# Fitting a nanobody to the RimM PRC barrel

The site on the PRC barrel domain of ribosome maturation factor RimM, from Leptospira interrogans serogroup Icterohaemorrhagiae serovar copenhageni, mixes hydrophobic side chains with acidic residues and exposed backbone. A binder has to cover nonpolar surface without leaving buried polar groups unpaired. All structures and outcomes here are computed, and experiments might show something different.

Target sequence: KNEFYITDLIGLQAIDESGKKLDWKLKDVQDNPAHPILVFVKENGEEILIPFLQVFVGDLDLEKNTIVLIQPEIWN

Starting nanobody, 126 residues: QVQLVESGGGLVQPGGSLRLSCAASGFGSLFSYIQLIGWFRQAPGQGLEAVAAINGKSGRIYYADSVKGRFTISRDNSKNTLYLQMNSLRAEDTAVYYCAAFFLIVSPGPYLDIYWGQGTLVTVSS

Numbering runs sequentially along each chain and follows no antibody scheme. Each step swaps binder residues in the reference, the best design so far.

## 1. Q35H and S58R

Q35 in CDR1 grazes target L49 and W75, and S58 in CDR2 grazes target N76. It would seem that the swaps leave predicted affinity slightly higher, and both enter the reference.

Binder H35 rests against target W75, while R58 forms a salt bridge with target E46 despite the nearby positive charge of target K42. Either could supply the gain.

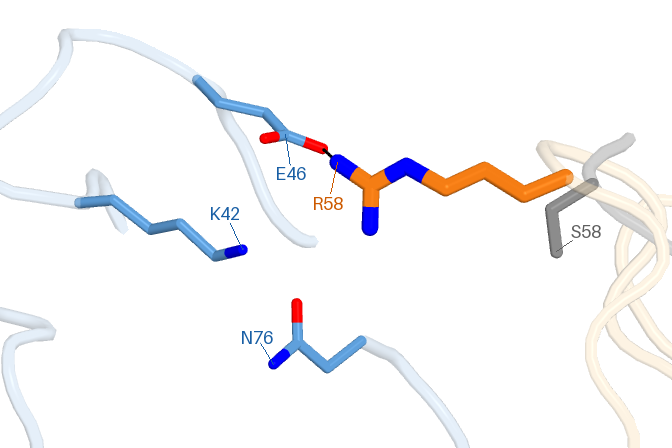
S58R near target K42, E46 and N76, with the old side chain gray, the new one orange and target residues blue. Here and below, any dashes link polar atoms that lie close in one sampled model; a bond that most other predictions lack is treated as absent in the text.

## 2. Y111R

Y111 in CDR3 lies against target N32. Following Y111R, the modelled complex shows essentially unchanged binding, and the reference stands.

The arginine only brushes target N32, P33 and I37, suggesting that the tyrosine's packing contributes little.

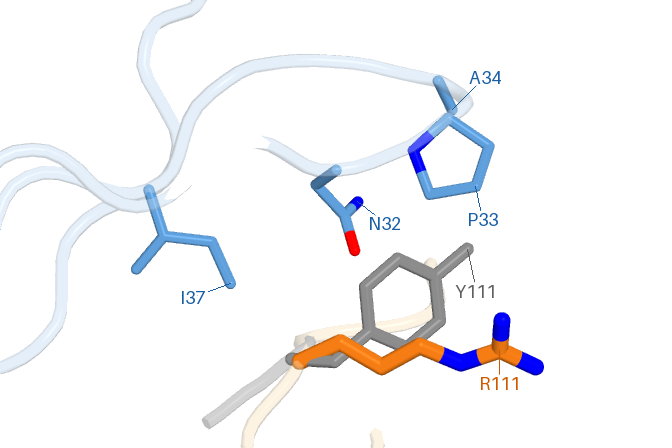
Y111R with target N32, P33, A34 and I37.

## 3. R58K, L112Y and I114Y

R58 pairs with target E46. In CDR3, L112 covers target I37, L49 and P51, and I114 meets target H35 and P51. With these swaps in place, predicted binding is slightly weaker than for the reference, which is retained.

K58 keeps the salt bridge and Y112 adds target W75, but Y114 and binder F102 both lose target P51. The larger rings may disturb packing there.

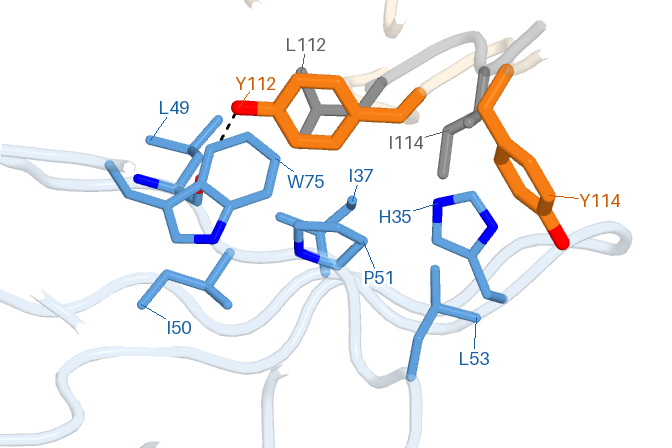
L112Y and I114Y with target H35, I37, L49, P51, L53 and W75.

## 4. L36V, R60S and F102W

L36 touches target I74 and W75, R60 hydrogen-bonds to the target N76 backbone, and F102 contacts target P51, F56 and W75. The swaps appear to leave computed affinity lower and are dropped.

V36 and W102 keep their packing partners, and W102 bonds to target H35, but S60 only skims target E73. A shortened side chain or the bulkier ring could be responsible.

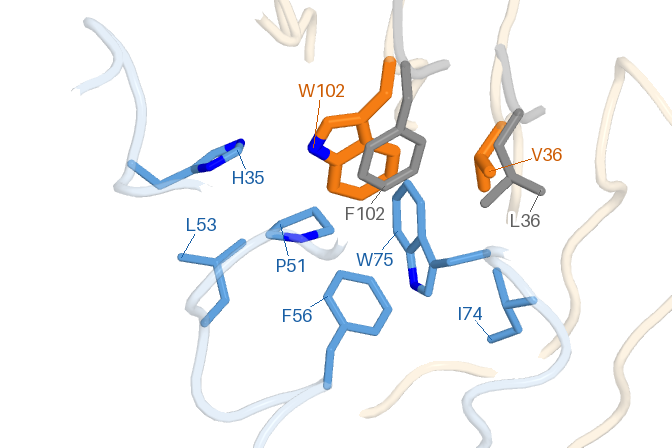
F102W and L36V with target H35, P51, F56, I74 and W75.

## 5. A53M and R58Y

In CDR2, A53 touches target I74 and R58 pairs with target E46. Following these swaps, the complex shows about the same predicted binding, so neither is kept.

M53 reaches target F56 as well as I74, while Y58 finds no stable partner. Added packing may offset the lost salt bridge, or both may matter little.

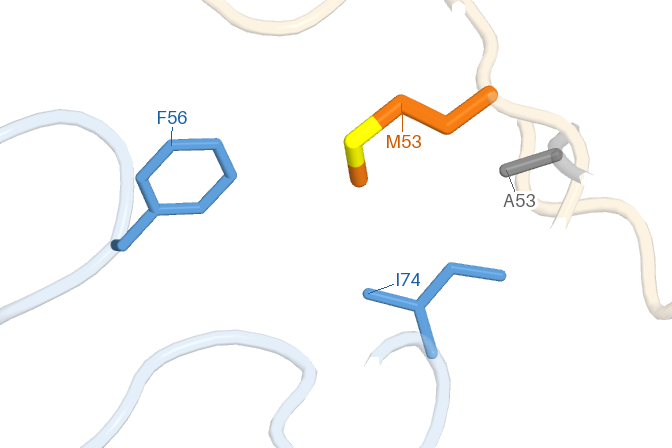
A53M with target F56 and I74.

## 6. Y62M, L112M and I114H

Y62 in CDR2 hydrogen-bonds to target Q71 and lies along E73 and I74, while L112 and I114 share target P51. With the swaps in place, modelled binding is about the same as for the reference, which stays.

M62 loses target Q71, H114 shifts to target L53, and M112 keeps the leucine's packing while adding target H35 and I50. Methionine seems an acceptable hydrophobic substitute at 112.

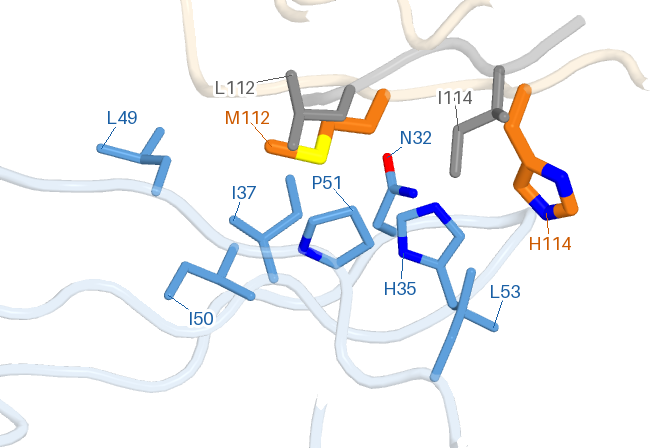
L112M and I114H with target H35, I37, L49, I50, P51 and L53.

## 7. R58S and F102V

R58 bridges to target E46, and F102 in CDR3 sits against target P51, F56 and W75. It would seem that the swaps leave predicted affinity about where it was, and the reference holds.

S58 bonds to the target N76 backbone, whereas V102 makes no lasting contact. New bonds from binder H35 and L112 to target L49 and N32, respectively, may compensate.

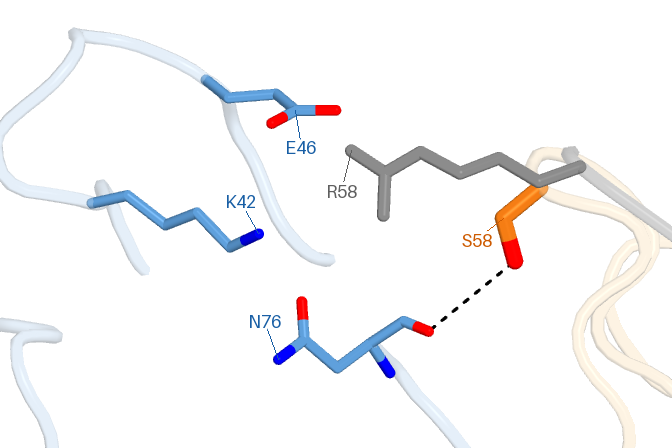
R58S with target K42, E46 and N76.

## 8. H35D, P110R and Y111R

Binder H35, P110 and Y111 touch target W75, Q30 and N32, respectively. Following the swaps, the modelled complex shows impaired binding, and none is kept.

R110 pairs with target E47 and R111 meets target P33, but D35 disengages and binder R58 loses its salt bridge. Aspartate is a plausible cause, since a small charged group covers tryptophan poorly.

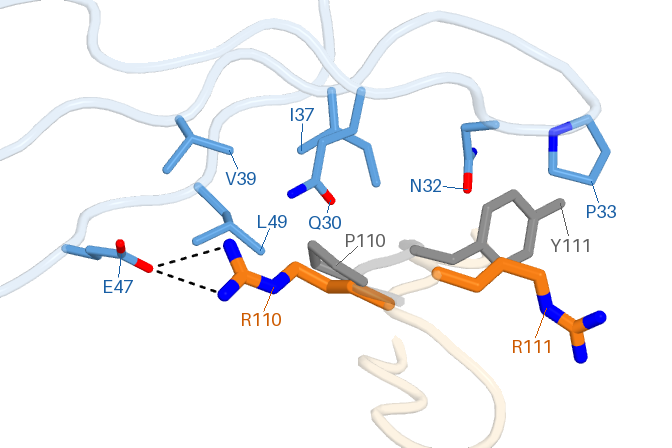
P110R and Y111R with target Q30, N32, P33, E47 and L49.

## 9. H35Y, K57W and L112N

Binder H35 contacts target W75, K57 pairs with target E46, and L112 covers target I37, L49 and P51. With these swaps, predicted binding is weaker than for the reference, which remains.

Y35 adds packing and a hydrogen bond at target L49, but W57 hardly reaches target E47 and N112 has no steady partner. Losing the leucine's hydrophobic cover, the salt bridge or both probably explains the decline.

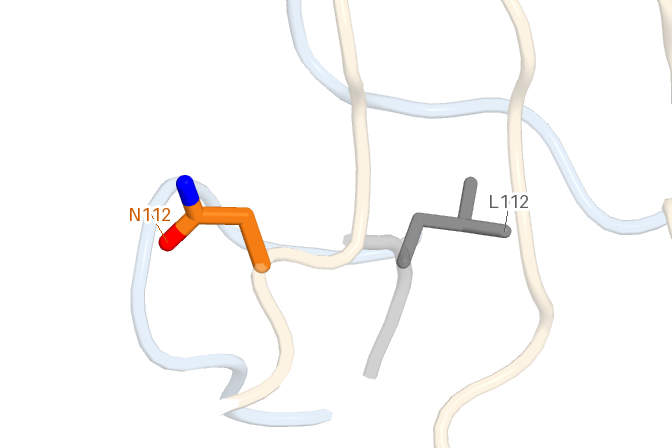
L112N, with the old binder laid onto the new pose and no target residue close enough to draw.

## 10. R60Y

R60 in CDR2 hydrogen-bonds to the backbone of N76, the last residue of the target chain. The swap appears to leave predicted affinity far lower and is discarded.

Y60 settles against target E73, while binder framework residues F40, L48 and A50 lose contacts with target I74, V55 and Q71, respectively. The cost may therefore reflect a shifted fit more than the missing bond itself.

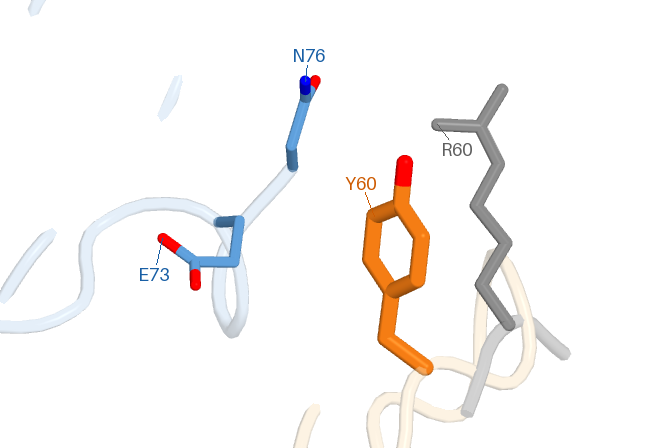
R60Y with target E73 and N76.

## 11. L36V, Y111R and I114D

L36 meets target I74 and W75, Y111 meets target N32, and I114 meets target H35 and P51. Following the swaps, computed binding is greatly impaired, and the reference is unchanged.

V36 keeps its partners, R111 makes only glancing contact, and D114 bonds to target H35 but leaves P51. Binder F40 and A50 also lose contacts. Because Y111R alone is neutral, suspicion falls on the other swaps or the combination.

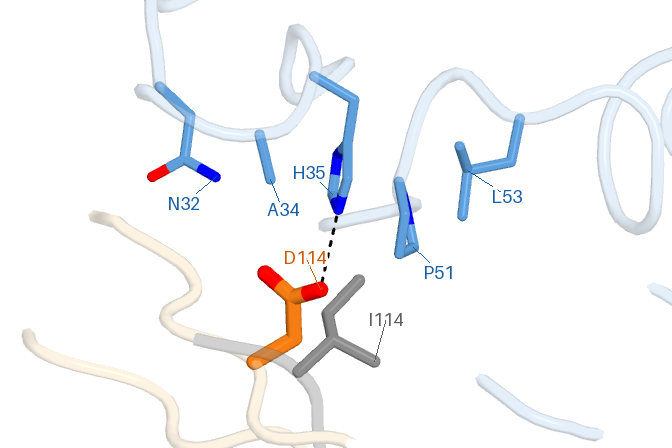
I114D with target N32, A34, H35, P51 and L53.

## 12. K57E, R58D and F102V

K57 and R58 both pair with target E46, and F102 contacts target P51, F56 and W75. With these swaps in place, expected binding is weaker than for the reference, so they are dropped.

Neither acidic residue holds a contact, and V102 just grazes target P51. Since F102V is tolerated in step 7, placing negative charges near target E46 is the likelier cause.

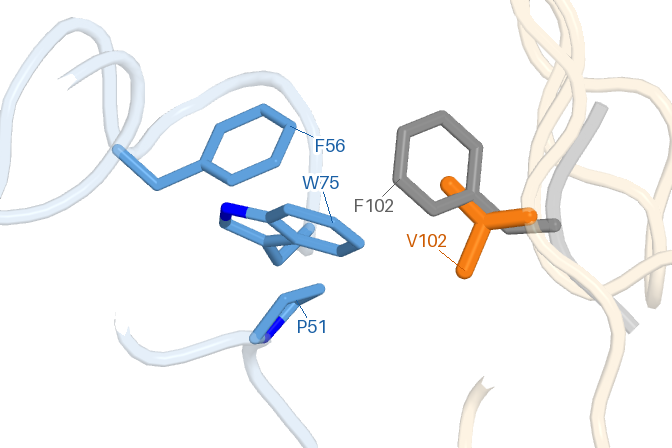
F102V with target P51, F56 and W75.

## 13. H35Y

Binder H35 rests against target W75. It would seem that H35Y leaves predicted affinity higher, and this design becomes the reference.

Y35 keeps that contact, extends over target L49 and hydrogen-bonds to its backbone, although binder R60 loses its bond to target N76. The longer, hydroxyl-tipped aromatic side chain probably spans this gap better. Its benefit is apparently masked by the other swaps in step 9.

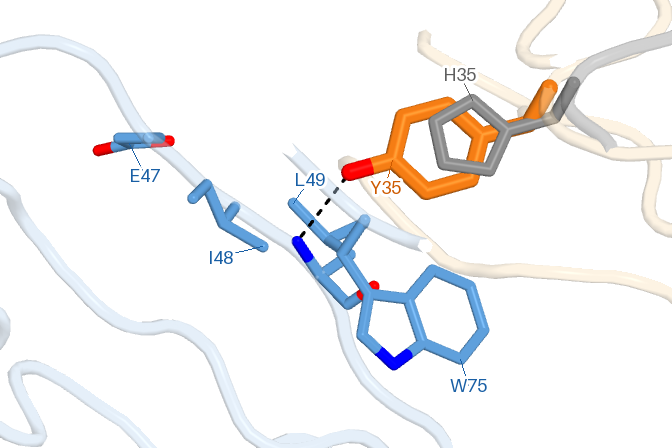
H35Y with target E47, I48, L49 and W75.

## 14. Y35H, L36V and P110R

Y35 spans target L49 and W75, L36 touches target I74 and W75, and P110 meets target Q30. Following the swaps, the modelled complex shows severely impaired binding, and the reference stands.

R110 pairs with target E47, but binder H35 loses target L49 and scarcely reaches W75. Undoing step 13 probably accounts for part of the fall. L36V accompanies a decline each time it appears, although its unchanged contacts do not show why.

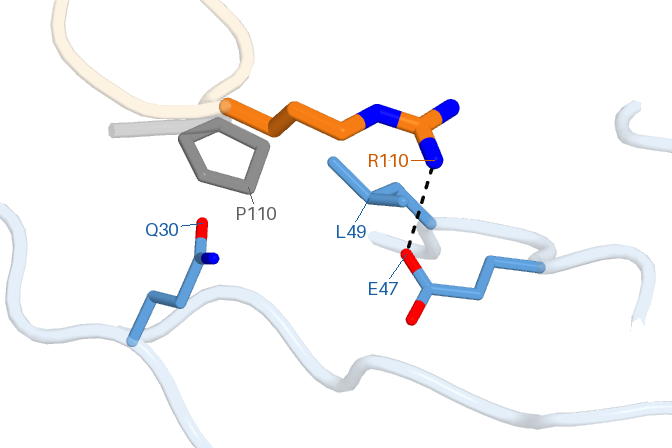
P110R with target Q30, E47 and L49.

## 15. G56V, P110R and I114D

G56 in CDR2 has no stable target contact, P110 touches target Q30, and I114 touches target H35 and P51. With these swaps in place, predicted binding is stronger than for the reference, and all three are kept.

R110 pairs with target E47, hydrogen-bonds to target Q30 and lies across target L49. D114 bonds to target H35, V56 stays out of contact, and binder K57 loses its salt bridge. The arginine's chemistry suits its partners, but no swap is isolated here. P110R and I114D also occur in designs that fare worse, so their value may depend on context.

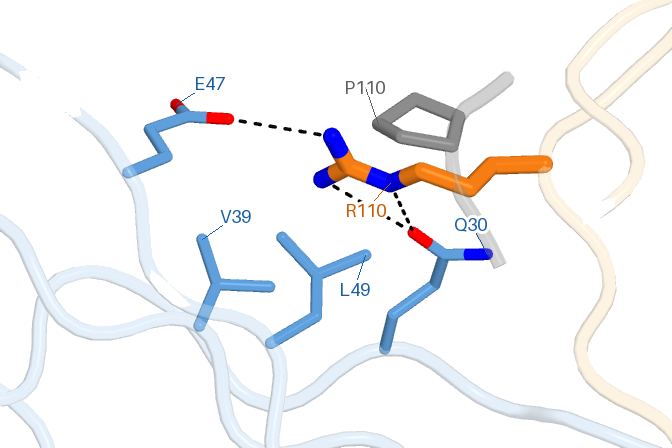
P110R with target Q30, V39, E47 and L49.

## The resulting design

The best design comes from step 15 and differs from the start by Q35Y, G56V, S58R, P110R and I114D. It is predicted to bind far better than the starting nanobody, and its interface is modelled with confidence.

Final sequence: QVQLVESGGGLVQPGGSLRLSCAASGFGSLFSYIYLIGWFRQAPGQGLEAVAAINVKRGRIYYADSVKGRFTISRDNSKNTLYLQMNSLRAEDTAVYYCAAFFLIVSPGRYLDDYWGQGTLVTVSS

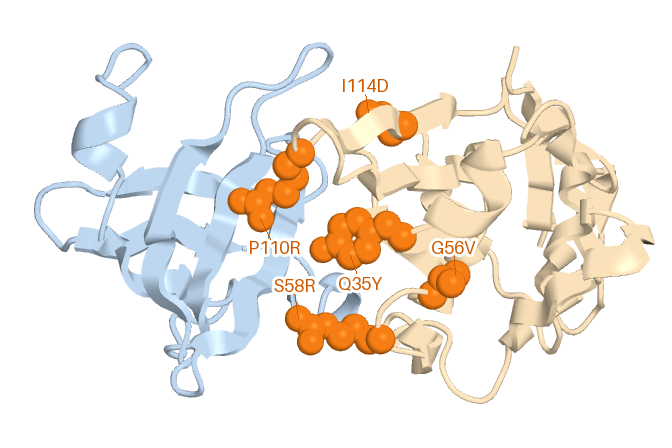
The whole final complex, with the target pale blue, the binder pale orange and side chains that differ from the start as orange spheres.

## What the target wants

The predictions favor broad hydrophobic cover with polar contacts around it. The clearest gain is tyrosine at binder position 35, spanning target L49 and W75. L36 covers target I74 and W75, and a sizeable nonpolar residue at 112, leucine or methionine, covers target I37 and P51. Binder F40, L48, A53, Y62 and F102 complete the packing, though the last three can be replaced in some combinations.

At the polar margins, the predictions favor arginine at binder position 60 beside target N76, and a positive charge at 57 or 58 near target E46. Arginine at 110, facing target E47, and aspartate at 114, facing target H35, are supported only as a set with V56. Position 111 appears permissive.

They disfavor tyrosine at binder position 60 most directly. On the less certain evidence of combined swaps, they also argue against valine at 36, acidic residues at 35, 57 and 58, and a small polar side chain at 112.